Binding this site on a bacterial DUF433 domain-containing protein means burying a surface rich in charge. Aspartates and glutamates dominate its helices and loops, alongside several arginines and hydrophobic side chains. An antibody must cover the nonpolar parts while compensating the charged groups for the water they lose.

Target: MSDLLGRITINPKQCGGRPCIRGMRIRVSDVLDLFAAGLSAEQILEEMPDLEADDLKAALVYASRKLNHPVLVA

Starting antibody Fv: VH: QVQLVQSGAEVKKPGASVKVSCKASGYTFTNFAIHWVRQAPGQGLEWMGYINPYSGRTKYAQNFQDRVTMTRDTSISTAYMELSRLRSDDTAVYYCARRDDSFPSNAAGYWGQGTTVTVSS VL: DIVMSQSPSSLSASVGDRVTITCKSSQSIYNEAFGQEQLAWYQQKPGKSPKLLIYWVSNRASGVPDRFSGSGSGTDFTLTISSLQPEDFATYYCQQSYGTYTFGQGTKLEIK

Modelled complex:
């Protein structure tokens, strides 16, 4: 298996401890916000030369896992 | 401390190639694109292109597309720029640069010391 | 290609003067993904590498004195030095980083 999730870093002294890409000051949420703004993966990579396609996939996979938990029902 | 240290001056004849190196230290080399910028004597700055050191993905300025090759060796944290079919007007100082730490600006906050390439017959 | 045009090509001023350098892009450099024009200013002294002064139109880079300020929007941008110092003798370049990374032709600032 590729080490996609290994691309996500969490450092208390970086990005306020939020998940970031490869120790860069680019948060997982920043990547998600770009997709939500309607940019394609290709457009995001054009605007952010430091990123790779697998960084974008890693952000999506990380977010999916963090949301994949039971929601308590009263 | 982020440092970009370039190879020494080169003297070349027209038609030859030159390969300039840029060794990075003080940060994770594969996390930041390396840009190449040149400056002819008495002239302004001219962007040549960049390489993403993680995958080797490149983008070249249109004027250099058919003559420039950018590569890297991640084992020694070094980027390379090779310019072929040299002409006398390729005489310039060649810089490598990396973006500033400020997110998500692409402005170049770190620069190598420059490599003088002289093309003369 | 996005062409960056600076004005003036050179100027001469005295210590303490307020100086203004302008830069125009041939097309929009506003990046909707970042909500910001991708415009930077650099200072270069003879024989030295360029030094980043301003990124994203108006943000000073670390260690840059507050006498340097940037402004503008759309295609028209300005670098201002509010009180010129002897060490400000240099050439100044604007740069766009919207997809490509082209520089203005430079403005040489000479101090009397």
């Amino acid at each position: 298996m590729s080490d996609l999730l290994g691309r996500i870093t969490i450092n208390p002294k970086q990005c306020g401890g939020r998940p970031c890409i490869r120790g860069m000051r680019i948060r997982v949420s920043d990547v998600l916000d770009l997709f939500a703004a309607g940019l394609s993966a290709e457009q995001i990579l054009e605007e952010m030369p430091d990123l790779e396609a697998d960084d974008l996939k890693a952000a999506l996979v990380y977010a999916s896992r963090k949301l994949n938990h039971p929601v308590l029902v009263a | 401390q982020v440092q970009l240290v370039q190879s020494g001056a080169e003297v070349k004849k027209p038609g030859a190639s030159v390969k300039v190196s840029c060794k990075a230290s003080g940060y994770t080399f594969t996390n930041f694109a390396i840009h190449w910028v040149r400056q002819a004597p008495g002239q302004g700055l001219e962007w040549m292109g960049y390489i993403n050191p993680y995958s080797g993905r490149t983008k070249y300025a249109q004027n250099f597309q058919d003559r420039v090759t950018m590569t890297r060796d991640t084992s020694i944290s070094t980027a390379y720029m090779e310019l072929s079919r040299l002409r006398s007007d390729d005489t310039a100082v060649y810089y490598c640069a990396r973006r500033d730490d400020s997110f998500p600006s692409n402005a170049a906050g770190y620069w190598g010391q420059g490599t003088t390439v002289t093309v003369s017959s | 290609d996005i062409v960056m045009s600076q004005s003036p090509s050179s100027l001469s001023a005295s210590v303490g003067d307020r100086v203004t350098i302008t830069c125009k892009s041939s097309q929009s450099i506003y990046n909707e993904a970042f909500g910001q024009e991708q415009l930077a200013w650099y200072q270069q002294k003879p024989g030295k590498s360029p030094k980043l002064l301003i990124y994203w139109v108006s943000n000073r880079a670390s260690g840059v004195p507050d006498r340097f300020s940037g402004s503008g929007s759309g295609t028209d941008f300005t670098l201002t030095i509010s009180s010129l110092q002897p060490e400000d003798f240099a050439t100044y370049y604007c740069q766009q980083s919207y997809g490509t990374y082209t520089f203005g032709q430079g403005t040489k600032l000479e101090i009397k």

Every structure and change in binding described here came from computation, not experiment. Numbering runs sequentially along each chain and follows no antibody scheme. Antibody residues are labelled heavy or light, and unlabelled residues belong to the target. Each step modified the parent sequence, meaning the best design up to that point.

## Step 1: light E32→N/E37→R

Neither of these CDR-L1 glutamates had a steady contact with the target. In the light E32→N/E37→R variant, predicted binding was stronger than in the parent sequence, and both mutations were kept.

Light N32 only grazed E47, and light R37 found no lasting partner. Removing negative charge near an acidic surface probably eased repulsion, although the share of each mutation was unknown.

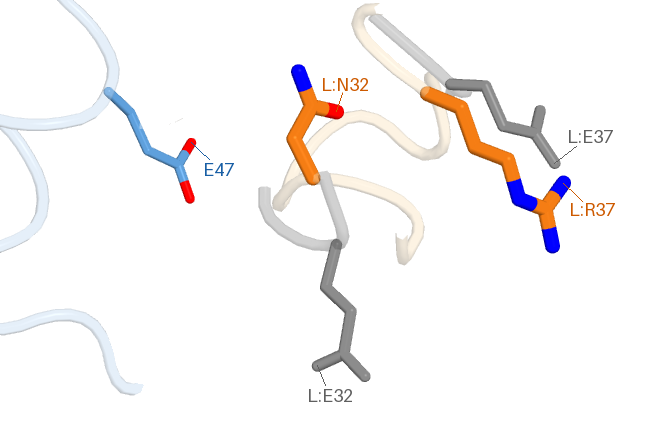
Light E32→N/E37→R near target E47, with old side chains in gray, new ones in orange and target residues in blue. Here and below, any dashes link polar atoms that lie close in one sampled model; the text follows the consensus of the predictions, so the two can differ.

## Step 2: heavy D100→L/light N31→L

In the parent sequence, neither residue touched the target consistently, though light N31 had hydrogen-bonded to E47 at the start. The variant's modelled grip was tighter than before, so both mutations were carried forward.

Neither leucine made steady contact. Light Y30 gained a hydrogen bond to E47, while losses included the salt bridge from heavy K59 to E46. These contacts did not clearly explain the gain, but shedding another acid may have helped.

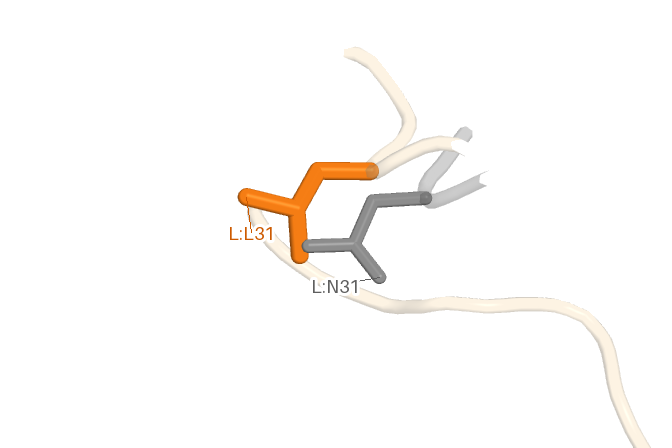
Light N31→L, with no target residue near enough to show.

## Step 3: heavy N106→T

Heavy N106, in CDR-H3, hydrogen-bonded to the backbone of E47. Relative to the parent sequence, threonine did not appreciably alter the predicted association and was not adopted.

Heavy T106 merely brushed E47 and M48. The lost bond seemed dispensable, perhaps because an interface hydrogen bond often just replaces one to water.

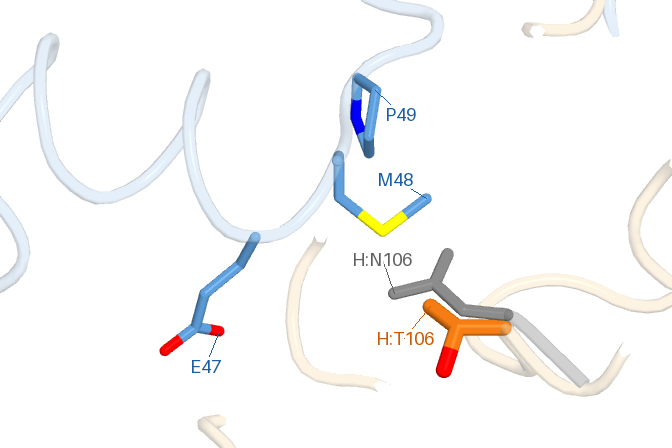
Heavy N106→T beside target E47, M48 and P49.

## Step 4: heavy N52→V/light Y30→K

Heavy N52, in CDR-H2, hydrogen-bonded to E52 and the backbone of P49 and D50, while light Y30 bonded to E47. This variant was expected to bind more weakly than the parent sequence and was discarded.

Heavy V52 rested against D50, and light K30 had no steady partner. A valine side chain cannot reproduce an amide's hydrogen bonds, but either mutation could have caused the decline.

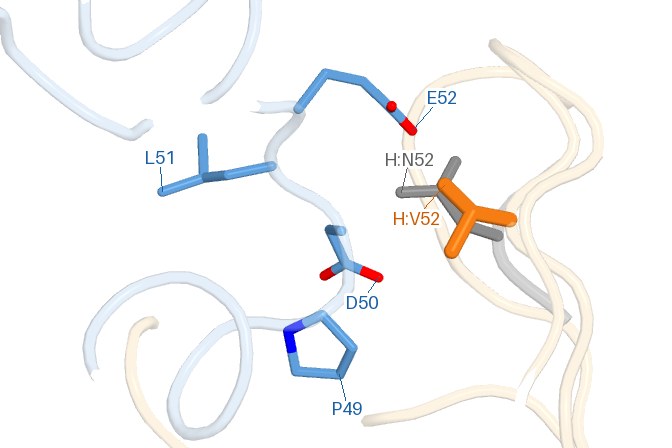
Heavy N52→V among target P49, D50, L51 and E52.

## Step 5: heavy Y50→L

Heavy Y50, in CDR-H2, lay against P49. With leucine there, computed binding was about as strong as in the parent sequence, which stayed in place.

Leucine also covered P49, suggesting that nonpolar contact mattered more here than the ring or its hydroxyl.

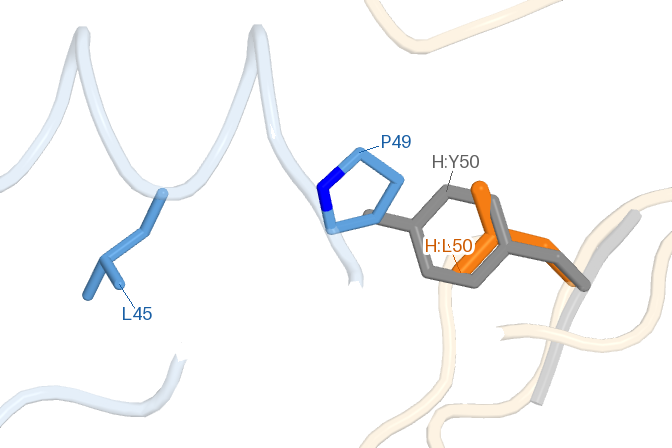
Heavy Y50→L with target L45 and P49.

## Step 6: light G99→V

Light G99, in CDR-L3, made only glancing contact with E46, E47 and P49. The valine variant's predicted grip was looser than before, so glycine stayed.

Valine pressed against E46, and light Y98 replaced light Y30 in bonding to E47. A branched side chain may have crowded the loop or restricted its backbone.

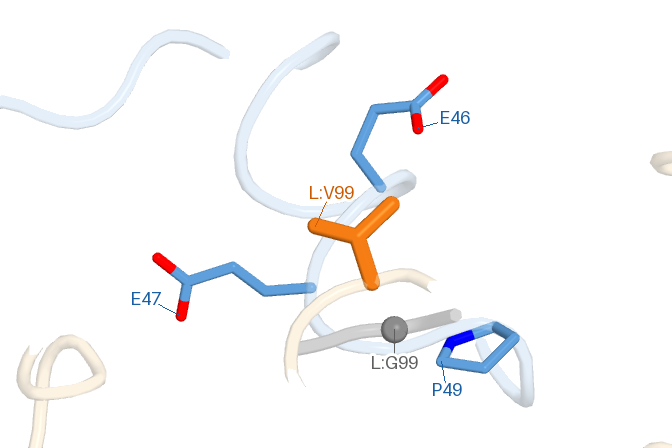
Light G99→V facing target E46, E47 and P49.

## Step 7: heavy Y54→N/N106→M

Heavy Y54 lay against R7, R22 and E52, and heavy N106 bonded to the E47 backbone. Together, the mutations left the modelled association essentially unchanged, and the parent sequence was retained.

Heavy N54 hydrogen-bonded to E52, and heavy M106 met M48, but heavy R57 lost its salt bridge to E52. Gains and losses plausibly cancelled.

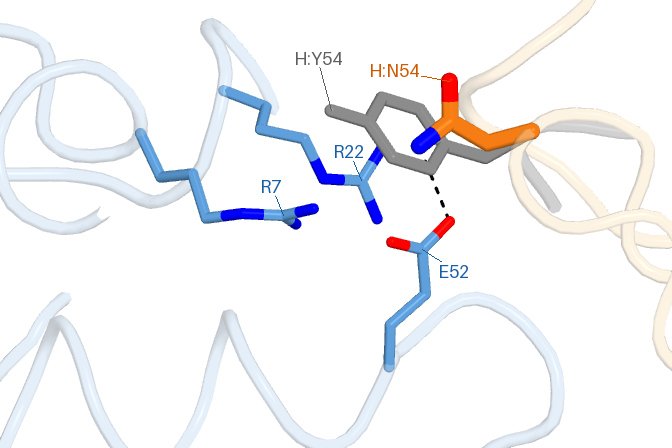
Heavy Y54→N with target R7, R22 and E52.

## Step 8: light N32→E/R37→E

This step restored the original glutamates, replacing light N32, which skimmed E47, and light R37, which had no regular contact. The variant was expected to bind more weakly than the parent sequence and was dropped.

Neither glutamate engaged the target, and the bond from light Y30 to E47 disappeared. The reversal supported the idea from step 1 that like charges repel without needing to touch.

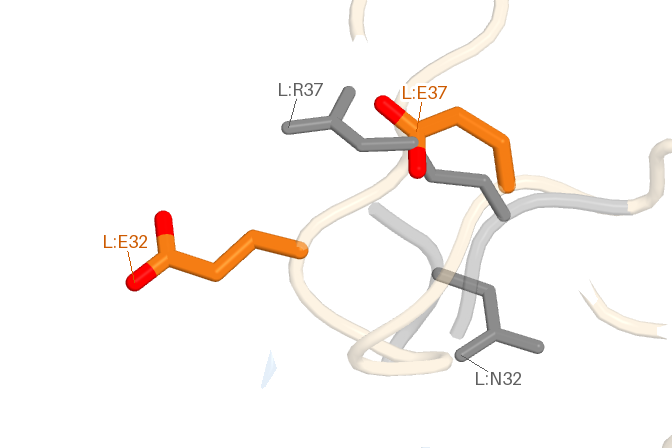
Light N32→E/R37→E, with the old binder overlaid on the new pose and no target residue close enough to draw.

## Step 9: light A33→I

Light A33, in CDR-L1, sat just within reach of the helical residues D33, L34 and A37. In the isoleucine variant, predicted binding was far weaker than in the parent sequence, so alanine remained.

Isoleucine made fuller contact with those same residues, so contacts alone did not explain the drop. Its bulk may have kept the loop from seating comfortably against the helix.

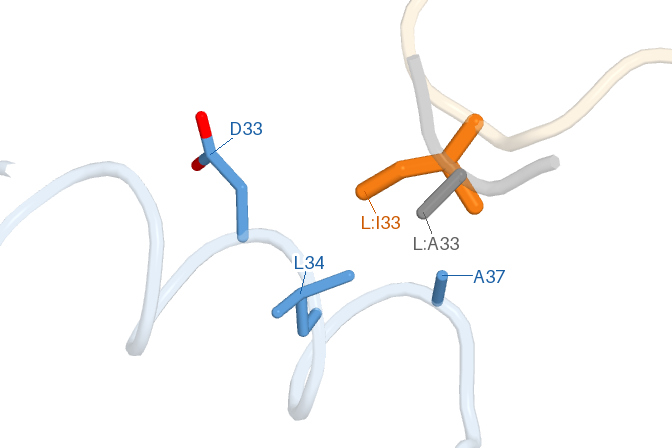
Light A33→I against target D33, L34 and A37.

## Step 10: heavy F103→V/light F34→N

Heavy F103, in CDR-H3, covered I26, D30 and M48, while light F34 leaned on D30 and L34. The variant's computed grip was much looser than before, and it was rejected.

Heavy V103 scarcely reached R25, and light N34 only brushed R27 and D30. Losing both rings probably left hydrophobic surface uncovered, though their separate costs were unresolved.

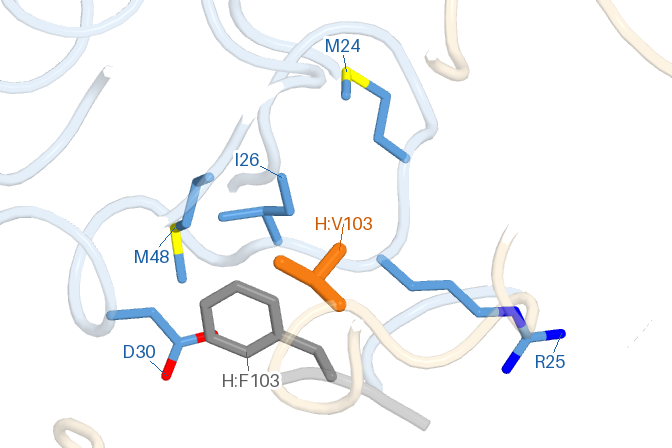
Heavy F103→V with target M24, R25, I26, D30 and M48.

## Step 11: heavy A33→L/F103→N

Heavy A33, in CDR-H1, touched P49 and bonded through its backbone to D50. Heavy F103 rested on I26, D30 and M48. Relative to the parent sequence, the pair weakened the predicted association and was set aside.

Leucine preserved alanine's contacts. Heavy N103 bonded to the R25 backbone and touched I26, but no longer covered D30 or M48. Lost aromatic packing was a likely cause, although crowding by leucine could not be excluded.

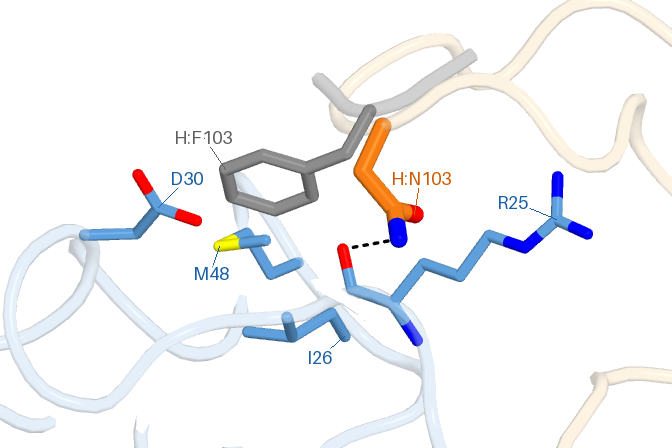
Heavy F103→N near target R25, I26, D30 and M48.

## Step 12: heavy R99→N/F103→L

Heavy R99 formed a salt bridge with D50, and heavy F103 spanned I26, D30 and M48. This CDR-H3 variant was expected to bind far more weakly than the parent sequence and went no further.

Heavy N99 hardly reached D50, and heavy L103 held only I26. Giving up both a charge pair and nonpolar coverage probably accounted for the large decline.

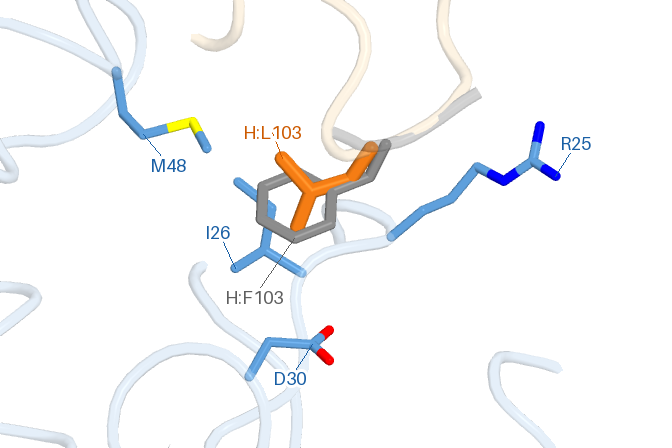
Heavy F103→L beside target R25, I26, D30 and M48.

## Step 13: heavy R57→F/light F34→L

Heavy R57, in CDR-H2, paired with E52 and hydrogen-bonded to the backbone of P49 and L51. Light F34 contacted D30 and L34. In this variant, modelled binding was much weaker than in the parent sequence, and neither mutation was kept.

Heavy F57 found no stable contact, and light L34 just grazed D33. Phenylalanine offers neither arginine's charge nor its hydrogen-bond donors, a plausible cost alongside the reduced light-chain packing.

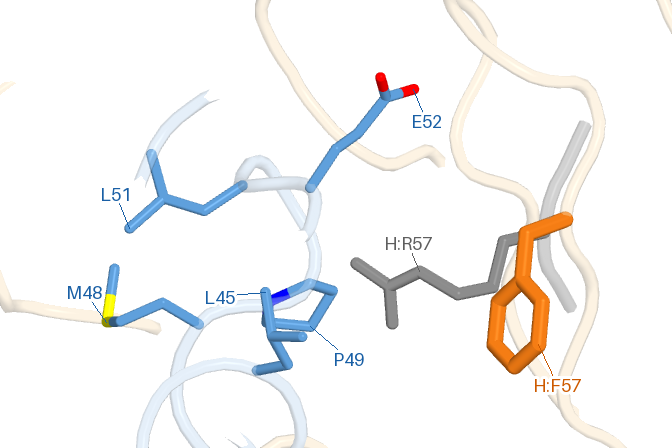
Heavy R57→F with target L45, M48, P49, L51 and E52.

## Step 14: heavy S102→R

Heavy S102, in CDR-H3, had no persistent target contact. The arginine variant's predicted grip was tighter than before, and it became the parent sequence.

Arginine also lacked a steady partner, but neighbouring heavy D101 gained a salt bridge to R25. The benefit was probably indirect, through loop positioning or a more favorable overall charge.

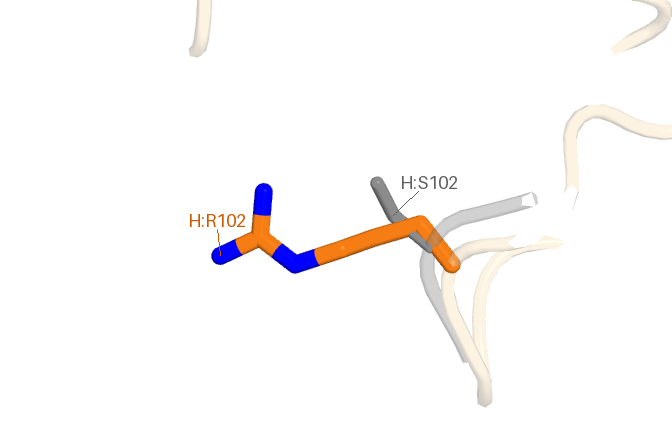
Heavy S102→R, with no target residue within drawing range.

## Step 15: heavy F103→M/light G99→K

Heavy F103 still covered I26, D30 and M48, and light G99 skirted E46, E47 and P49. Relative to the parent sequence, these mutations weakened the computed association and were not retained.

Methionine contacted R25, I26 and M48, and lysine formed a salt bridge with E46. However, heavy D101 lost R25, and light Y30 lost its bond to E47. The new charge pair apparently could not offset the other changes.

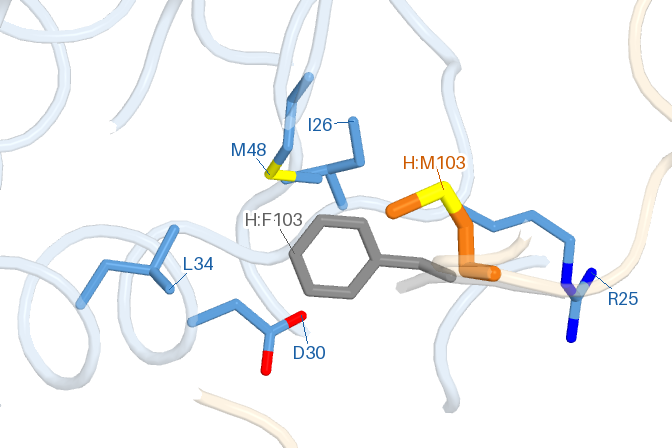
Heavy F103→M among target R25, I26, D30, L34 and M48.

## What this target wants

The best design emerged from step 14 and combined heavy D100→L/S102→R with light N31→L/E32→N/E37→R. Its predicted binding was far better than at the start, and its interface was modelled with confidence.

Final design: VH: QVQLVQSGAEVKKPGASVKVSCKASGYTFTNFAIHWVRQAPGQGLEWMGYINPYSGRTKYAQNFQDRVTMTRDTSISTAYMELSRLRSDDTAVYYCARRLDRFPSNAAGYWGQGTTVTVSS VL: DIVMSQSPSSLSASVGDRVTITCKSSQSIYLNAFGQRQLAWYQQKPGKSPKLLIYWVSNRASGVPDRFSGSGSGTDFTLTISSLQPEDFATYYCQQSYGTYTFGQGTKLEIK

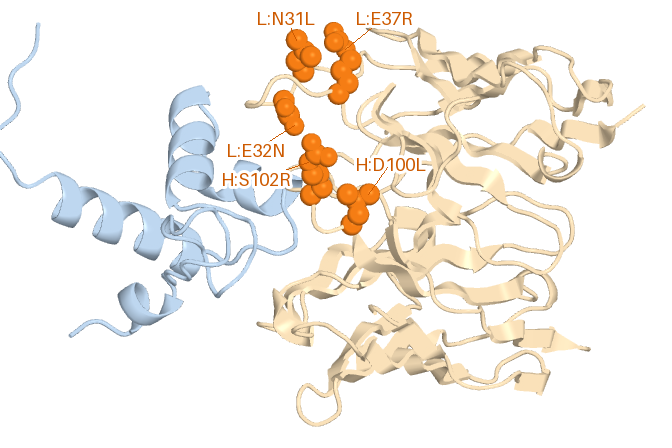
The final complex, with the target in pale blue, the antibody in pale orange and side chains changed from the start as orange spheres.

The predictions favored a polar network around the target loop from P49 to E52, with arginines at heavy 57 and 99 pairing with E52 and D50, and heavy N52 bonding to the backbone. They also favored phenylalanines at heavy 103, over I26 and M48, and at light 34, over L34. These positions were mutated only in pairs, so their individual importance remained an inference. Heavy 50 tolerated leucine, and heavy 106 tolerated threonine.

Around that core, the predictions favored less negative charge: every improving step moved that way, at positions without steady target contact. They argued against enlarging light A33 or G99, restoring the CDR-L1 glutamates, or trading away the core's rings and polar partners.